Interviewer: The target is an acyl carrier protein from Streptomyces: MTDTTTALDAALVPDVIGKLVHCLAPAKRDITPTTRFISDLAYHSLAMAELGYIVEDLFELDALPYEQTMGLETVQDIVELIQKHLEAGEGTMPTAEQVQMALAPHGGDWPLAG

The starting antibody Fv is: VH: EVQLQESGPSLVKPSQTLSLTCSVTGDSVSSGRWSWIRKFPGNKLEYMGYISYSGRTYYHPSLKSRISITRDTSKNQYYLQLNSVTTEDTATYYCARGRLEYWGQGTSVTVSS VL: DIVLTQSPATLSVTPGDSVSLSCRASQSVYRYLHWYQQKSHESPRLLIKYASMLVSGIPSRFSGSGSGTDFTLSINSVETEDFGMYFCQQSREKPYTFGGGTKLEIK

Modelled complex:
Amino acid sequence: MTDTTTALDAALVPDVIGKLVHCLAPAKRDITPTTRFISDLAYHSLAMAELGYIVEDLFELDALPYEQTMGLETVQDIVELIQKHLEAGEGTMPTAEQVQMALAPHGGDWPLAG
Amino acid sequence: EVQLQESGPSLVKPSQTLSLTCSVTGDSVSSGRWSWIRKFPGNKLEYMGYISYSGRTYYHPSLKSRISITRDTSKNQYYLQLNSVTTEDTATYYCARGRLEYWGQGTSVTVSS
Amino acid sequence: DIVLTQSPATLSVTPGDSVSLSCRASQSVYRYLHWYQQKSHESPRLLIKYASMLVSGIPSRFSGSGSGTDFTLSINSVETEDFGMYFCQQSREKPYTFGGGTKLEIK
Repeated sequence: MTDTTTALDAALVPDVIGKLVHCLAPAKRDITPTTRFISDLAYHSLAMAELGYIVEDLFELDALPYEQTMGLETVQDIVELIQKHLEAGEGTMPTAEQVQMALAPHGGDWPLAG
Repeated sequence: EVQLQESGPSLVKPSQTLSLTCSVTGDSVSSGRWSWIRKFPGNKLEYMGYISYSGRTYYHPSLKSRISITRDTSKNQYYLQLNSVTTEDTATYYCARGRLEYWGQGTSVTVSS
Repeated sequence: DIVLTQSPATLSVTPGDSVSLSCRASQSVYRYLHWYQQKSHESPRLLIKYASMLVSGIPSRFSGSGSGTDFTLSINSVETEDFGMYFCQQSREKPYTFGGGTKLEIK
């Protein structure tokens, strides 16, 4: 039973990002670390921008500088970027409720019960 | 639900230190980001700085030499200290959480001799 | 520092009117632009984040649009509880800055 008001374990960053990337993708496919935003999921520039704002909002990150976002090609690239910021004491892991609220407008779900 | 409440003196003399407390309920100050904002006479808002869950701080460059934001996790409070105040520091001071989605009620501080 | 210029300074309207408030940034802030309402004797309340994302619990008559340098807050059919100050705020780069505000008042 996971408390929906407690920040999720940082080990769950890949799971959170994977769900977000899937929910926002123009083309739905299974998500793996090597999945590419453009060629595999058909992300166009507007969809990439929307994903970025949602991730920054959810993890409470400041606007990421251009040099950090340049070359983000795969799901793992975003996961590692988020993990690097969290390890540096920047940003915050969301709660289960916050993840669910971010996914719901896009038809996604985050298990609150476990 | 998250609630924030500012407390401290309403009157401070020039050259003294302004010290304010933000008391937090419904969340832990060791989670998230905790900010101070002030509103001057004439409705001008200034983002003063924050302390993050990790204890890292950010300060507005114009305040950097005289501002300090700290926290006490055992009391679930965080603090603003502003040294060497002048009448230009007269404002309503707000504490706020996260991306400024939760604000305290504000506390009015006058700097006057 | 990024300067946010809000216009008009004051809007006088009758309840039921629809209005648009402008916020213009001195350089691109992309969609890192947020809108707040502050009623008399109250603290600010976040209405819109990231230019167009309506905050949970805010009435749907509020909407935001724009990107880059030009942003608009729209209120469809103003209600009596909507009168007060409106501020835009950018989070694209530090120091984070606010606009000077627009006062929405009853005609």

Where does it sit?

Designer: The model places it across the target's helical Tyr53, Glu56 and Asp57, the loop from Glu60 to Leu64, and the stretch from Ala88 to Thr92. Numbering is sequential along each chain, and binder residues are marked VH or VL. Every structure here is computed, as is every gain, loss or neutral effect; none is measured.

Interviewer: Would VH Arg99 to Glu give me a better binder than the starting design?

Designer: No, a far worse one is predicted. This CDR-H3 arginine hydrogen-bonds to the backbone of the target's Glu56 and Leu61 and lies against Glu60 and Leu61. With glutamate there is no reliable pose, probably because it cannot donate those bonds and brings negative charge to an acidic patch.

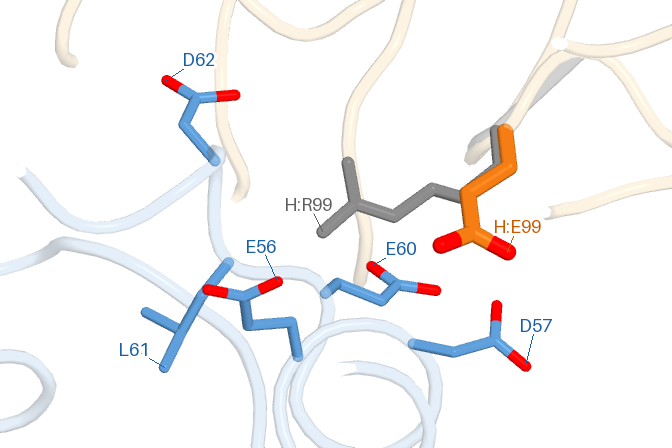
VH Arg99 to Glu, overlaid on the earlier pose near target Glu56, Glu60 and Leu61, with the old side chain gray, the new one orange and the target blue. Only one of the repeated predictions is pictured each time, with dashes for its possible hydrogen bonds; the text goes by what most predictions agree on, which may be fewer bonds.

Interviewer: Is a variant with VH Ser31 to Asn and VH Arg99 to Lys likely to gain or lose affinity?

Designer: Likely to gain, by the prediction, and it becomes the running best. In CDR-H1, VH Asn31 only grazes the target's Thr92, as serine does. VH Lys99 keeps the positive charge, the contact with target Glu60 and the bond to Leu61's backbone, but drops the bond to Glu56. These contacts don't explain the gain, and neither mutation can be credited alone.

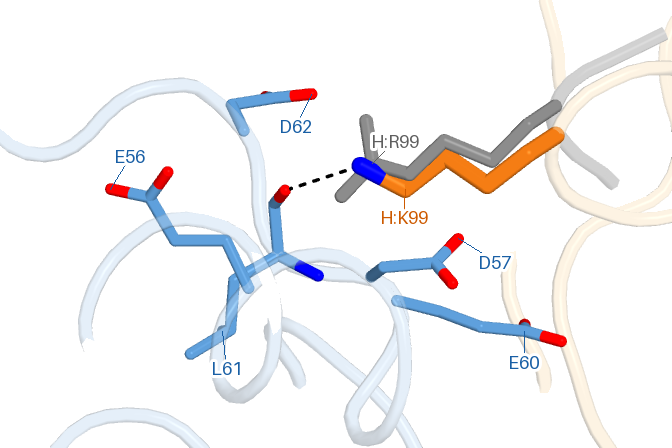
VH Arg99 to Lys, near target Glu56, Glu60 and Leu61.

Interviewer: Would it bind better or worse after VH Lys99 to His?

Designer: Much worse, the prediction says. Lysine reaches the backbone of the target's Leu61, whereas the histidine variant finds no dependable placement. Histidine is shorter and mostly uncharged, which suggests this position needs a long, positive side chain.

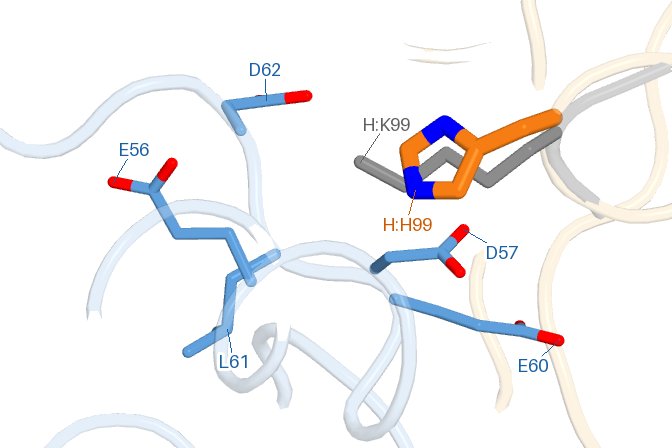
VH Lys99 to His, overlaid on the earlier pose near target Glu60 and Leu61.

Interviewer: Should VH Arg97 to Tyr go into affinity maturation?

Designer: No; it is predicted to undermine binding severely. This CDR-H3 arginine forms a salt bridge with the target's Glu60. A neutral ring cannot replace that charge pairing, which may be why the model no longer settles on a complex.

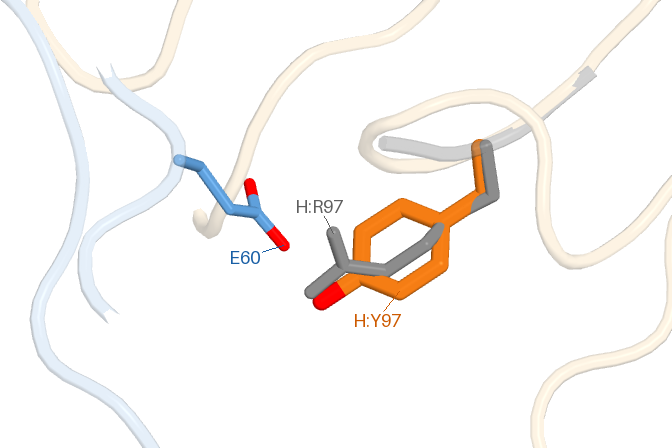
VH Arg97 to Tyr, overlaid on the earlier pose near target Glu60.

Interviewer: What do VH Asn31 to Leu and VH Arg33 to His together do to affinity?

Designer: They lower predicted affinity sharply, leaving the pose uncertain. In the running best, VH Asn31 merely brushes the target's Thr92, while VH Arg33, also in CDR-H1, pairs with target Asp62. Losing that salt bridge is the likelier cause, though the pair doesn't isolate it.

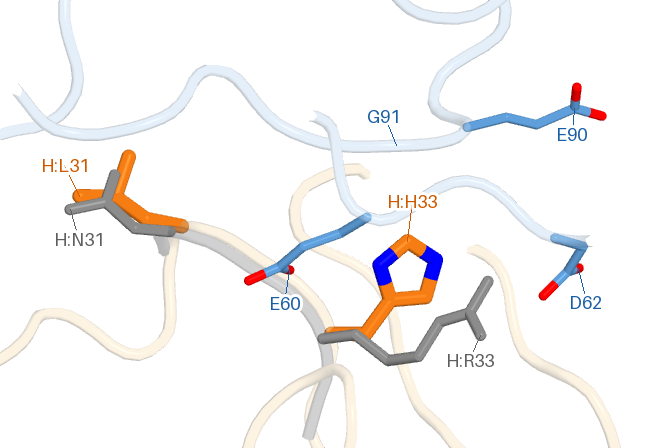
VH Asn31 to Leu and VH Arg33 to His, overlaid on the earlier pose near target Glu60, Asp62 and Glu90.

Interviewer: Would ordering VH Gly98 to Asn get me a better binder?

Designer: No, expect a much worse one. The glycine hardly meets the target's Glu60, yet asparagine leaves no convincing pose. Lying between VH Arg97 and VH Lys99, glycine may allow a backbone shape or close fit that both neighbours need.

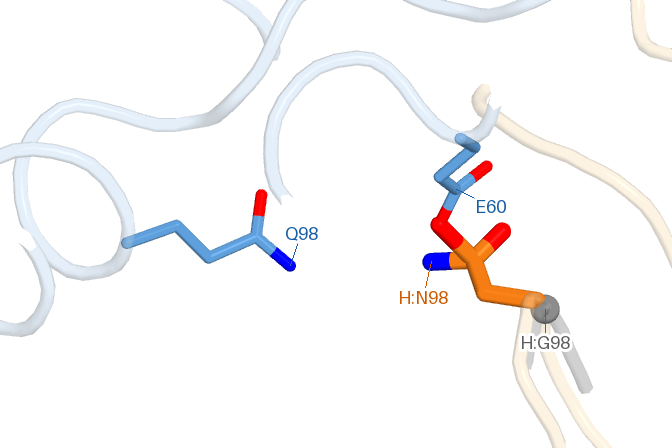
VH Gly98 to Asn, near target Glu60 and Gln98.

Interviewer: Assess VH Ser54 to Tyr: a gain or a loss of affinity?

Designer: A large predicted loss. This CDR-H2 serine nestles against the target's Gly89 and hydrogen-bonds to its backbone. The tyrosine variant cannot be placed with confidence, perhaps because the ring has no room so close to the target's main chain.

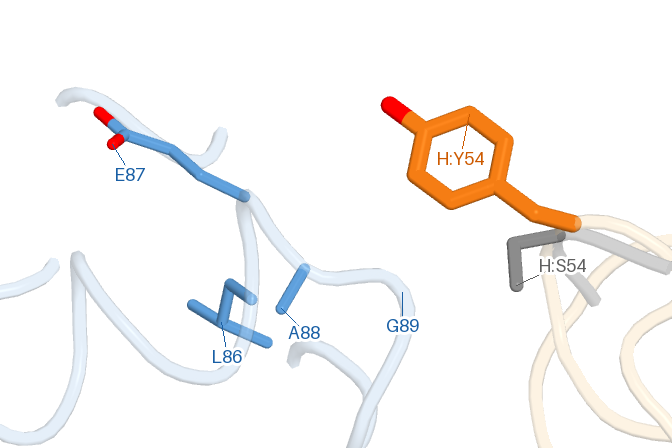
VH Ser54 to Tyr, overlaid on the earlier pose near target Ala88 and Gly89.

Interviewer: Is binding better or worse after VH Gly98 to Asp with VH Lys99 to Asp?

Designer: Far worse in the model, with no trustworthy pose. The glycine and lysine both sit by the target's Glu60, so aspartates would plausibly be repelled. Either mutation might suffice, since each position has already proved sensitive.

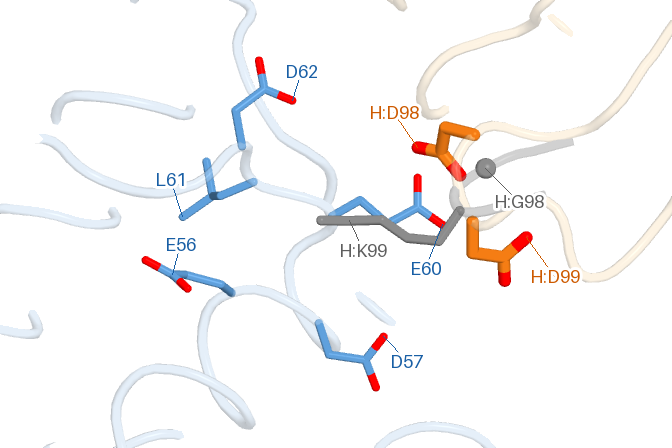
VH Gly98 to Asp and VH Lys99 to Asp, overlaid on the earlier pose near target Glu56, Glu60 and Asp62.

Interviewer: Should VH Ser54 to Gly and VL Ser56 to Leu go into maturation together?

Designer: Optional; predicted binding is about the same, so the running best stands. Glycine gives up serine's contacts with the target's Gly89, and VH Tyr53 loses a bond to the backbone of target Leu86. In CDR-L2, VL Leu56 rests against target Met101, which serine only skims. That hydrophobic contact may offset the losses, or both mutations may matter little.

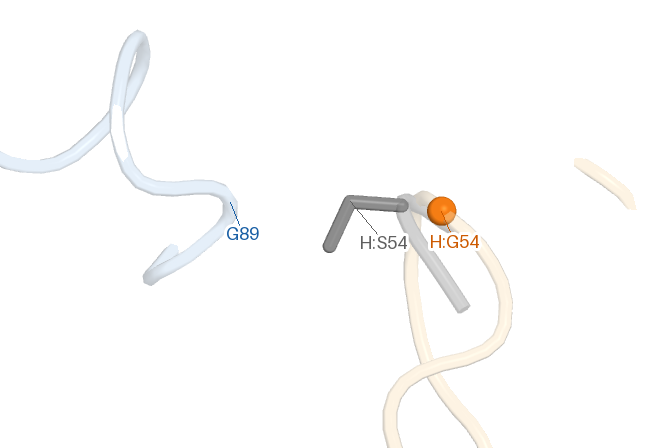
VH Ser54 to Gly, near target Gly89.

Interviewer: What does VL Arg92 to Tyr do to affinity?

Designer: Nothing meaningful; computed affinity holds steady. Either side chain at this CDR-L3 position makes only glancing contact with the target's Ala63. This arginine has no acidic partner on the target, so its charge seems dispensable. The mutation isn't kept.

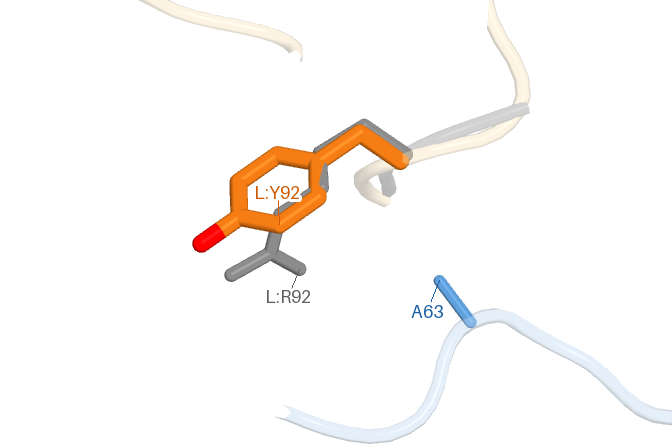
VL Arg92 to Tyr, near target Ala63.

Interviewer: Would VL Arg31 to Lys give me a better binder?

Designer: No, it is predicted to be far worse. This CDR-L1 arginine lies against the target's Tyr53 and hydrogen-bonds to it through its own backbone. Lysine preserves the charge, yet no clear pose emerges. Arginine's flat guanidinium group may suit the aromatic ring in a way that lysine's tip cannot.

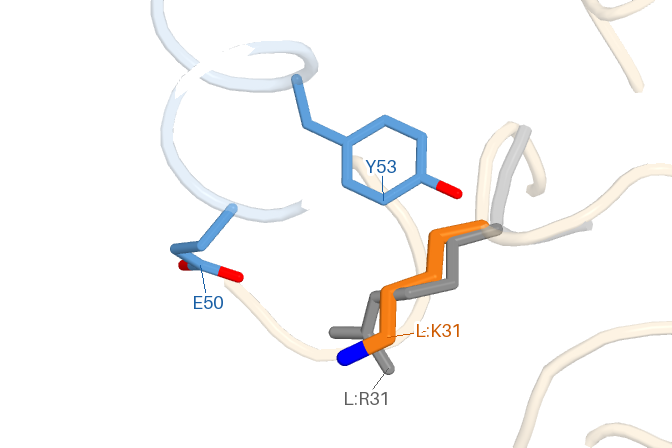
VL Arg31 to Lys, overlaid on the earlier pose near target Glu50 and Tyr53.

Interviewer: Is VH Ser54 to Met likely to gain or lose affinity?

Designer: Likely to lose a great deal, according to the model. Serine's snug contact with the target's Gly89 gives way to an unresolved pose. Tyrosine fares similarly, while glycine is tolerated in its paired variant, so size looks more important than the hydroxyl.

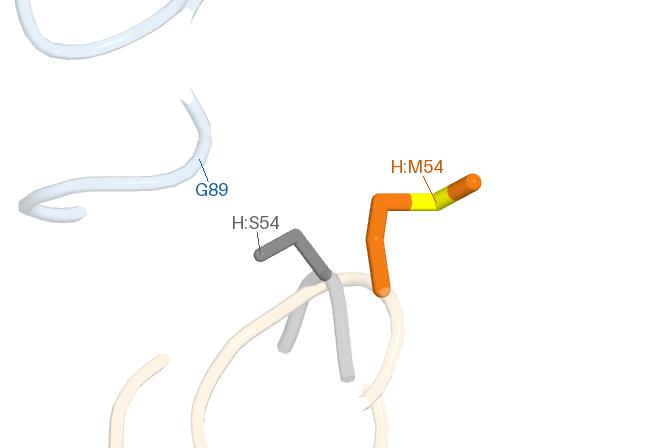
VH Ser54 to Met, overlaid on the earlier pose near target Gly89.

Interviewer: Would it bind better or worse after VL Tyr96 to Ser?

Designer: Neither; predicted binding is similar, and tyrosine stays. This CDR-L3 residue hydrogen-bonds to the target's Asp62, while serine makes no lasting contact. The bond may be expendable because VH Arg33 and VL Lys94 also engage that aspartate.

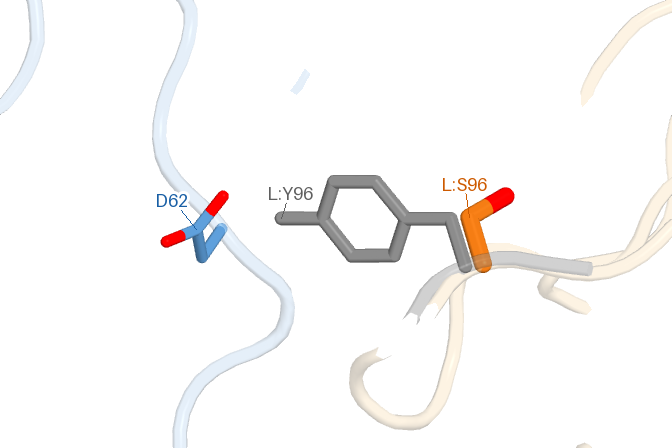
VL Tyr96 to Ser, near target Asp62.

Interviewer: Should VH Glu101 to Lys go into maturation?

Designer: Yes; it is predicted to boost binding and becomes the running best. The CDR-H3 glutamate sits close to the target's Glu60, like charge against like. Lysine makes no persistent target contact, so the benefit probably comes from relieving repulsion. Meanwhile VH Lys99 gains packing against target Leu61, and VH Tyr53 loses touch with target Gly91.

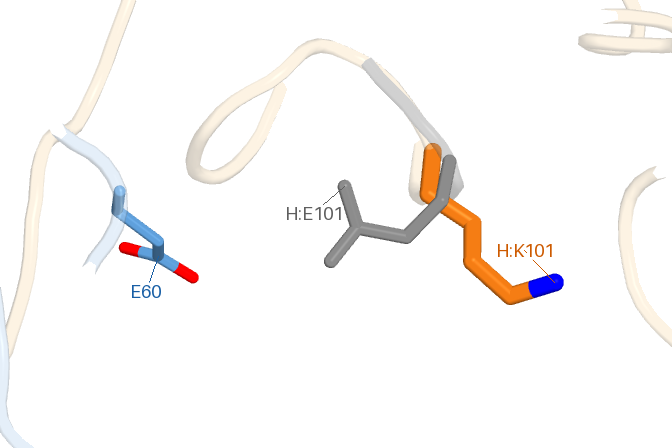
VH Glu101 to Lys, near target Glu60.

Interviewer: What does VH Gly32 to Tyr do to affinity?

Designer: It lowers it, in the prediction. This CDR-H1 glycine bonds through its backbone to the target's Thr92. Tyrosine instead presses against Glu60, Thr92 and Gln98 and hydrogen-bonds to Gln98, while VH Tyr53 gains contact with target Gly91 and Thr92. But VH Arg97 loses its salt bridge to Glu60, and VH Lys99 its packing on Leu61. The added contacts apparently cost more valuable ones.

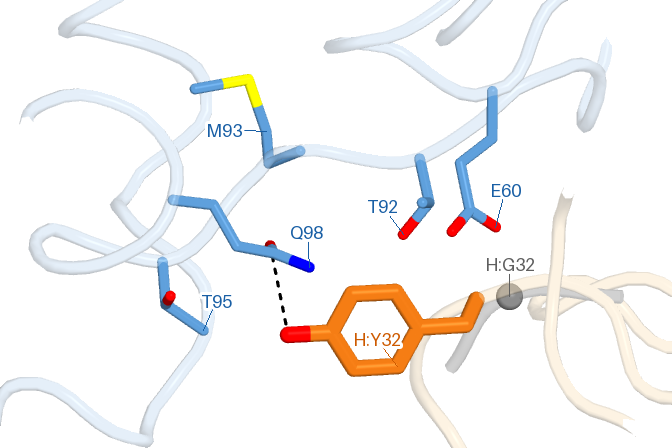
VH Gly32 to Tyr, near target Glu60, Thr92 and Gln98.

Interviewer: Would ordering VH Tyr53 to Pro give me a better binder than I have now?

Designer: Yes, a better one is predicted, and it is the new running best. Proline in CDR-H2 keeps tyrosine's contact with the target's Gly89 but drops the bond to Leu86's backbone. VH Ser52 and VH Ser54 now hydrogen-bond to target Glu90, and VH Ser54 trades its side-chain bond to Gly89 for a backbone-to-backbone one. Proline may shape the loop so that its neighbours fit better.

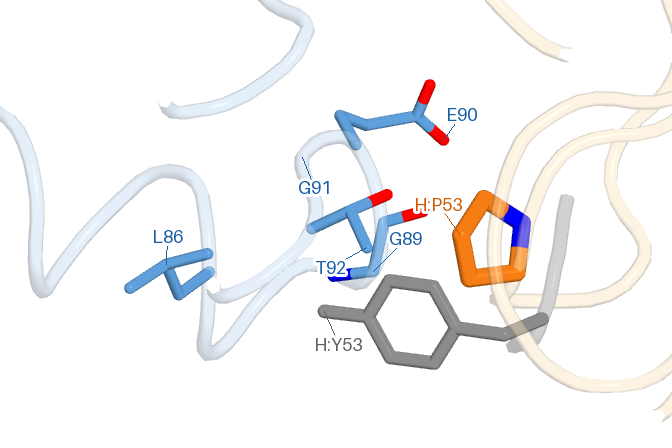
VH Tyr53 to Pro, near target Leu86, Gly89 and Glu90.

Interviewer: Is VH Arg97 to Asn likely to gain or lose affinity?

Designer: Likely to lose, by the prediction. The salt bridge to the target's Glu60 disappears, and asparagine holds no stable contact. Further away, VH Ser52 and VH Ser54 lose their bonds to target Glu90, and VH Arg56 its packing there. Since tyrosine also loses ground at this position, arginine's charge pairing probably helps anchor the wider interface.

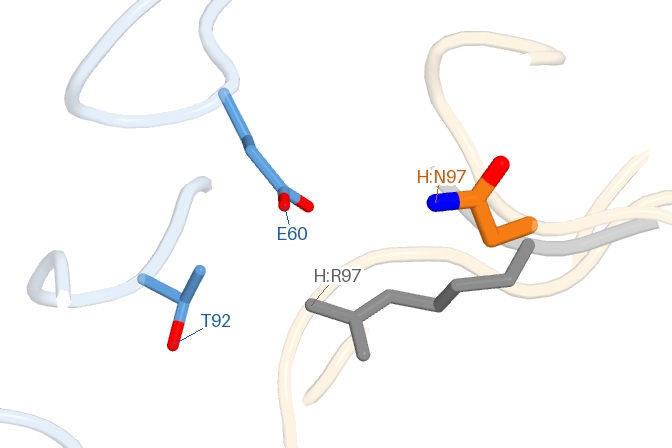
VH Arg97 to Asn, near target Glu60 and Thr92.

Interviewer: Which design comes out best overall?

Designer: The one carrying VH Ser31 to Asn, VH Tyr53 to Pro, VH Arg99 to Lys and VH Glu101 to Lys. It is predicted to bind far better than the start, with a confidently modelled interface.

Its sequence is: VH: EVQLQESGPSLVKPSQTLSLTCSVTGDSVSNGRWSWIRKFPGNKLEYMGYISPSGRTYYHPSLKSRISITRDTSKNQYYLQLNSVTTEDTATYYCARGKLKYWGQGTSVTVSS VL: DIVLTQSPATLSVTPGDSVSLSCRASQSVYRYLHWYQQKSHESPRLLIKYASMLVSGIPSRFSGSGSGTDFTLSINSVETEDFGMYFCQQSREKPYTFGGGTKLEIK

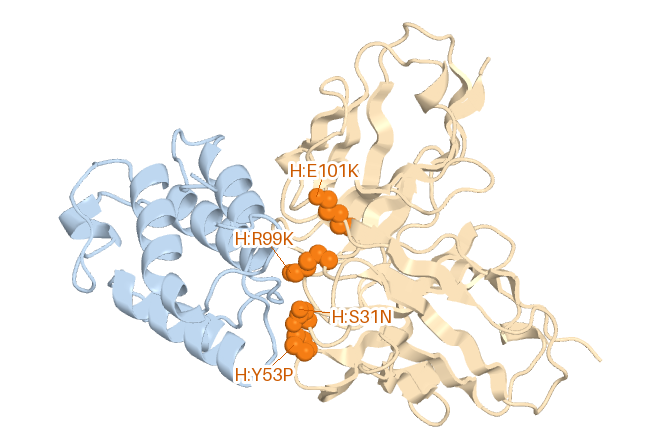
The final complex, with the target pale blue, the binder pale orange and the side chains that differ from the start as orange spheres.

Interviewer: What does this target want from a binder?

Designer: The predictions favor long, positive side chains at its acidic loop: VH Arg97 for the target's Glu60, VH Lys99 against Glu60 and Leu61, and VH Arg33 for Asp62. VL Lys94 also pairs with target Asp62, and the framework's VL Lys49 with Asp57, though neither is varied here.

At the target's Tyr53, they favor arginine over lysine at VL position 31, with VL Tyr32 and VL Tyr50 providing aromatic packing. Against target Gly89 and Glu90, they favor a compact CDR-H2 of VH Ser52, VH Pro53 and VH Ser54, with VH Arg56 forming a salt bridge to Glu90. VL positions 92 and 96 appear more forgiving.

They argue against acidic residues near the target's Glu60, bulk at VH position 54, and replacing VH Gly32 or VH Gly98, especially where new contacts would displace an existing salt bridge.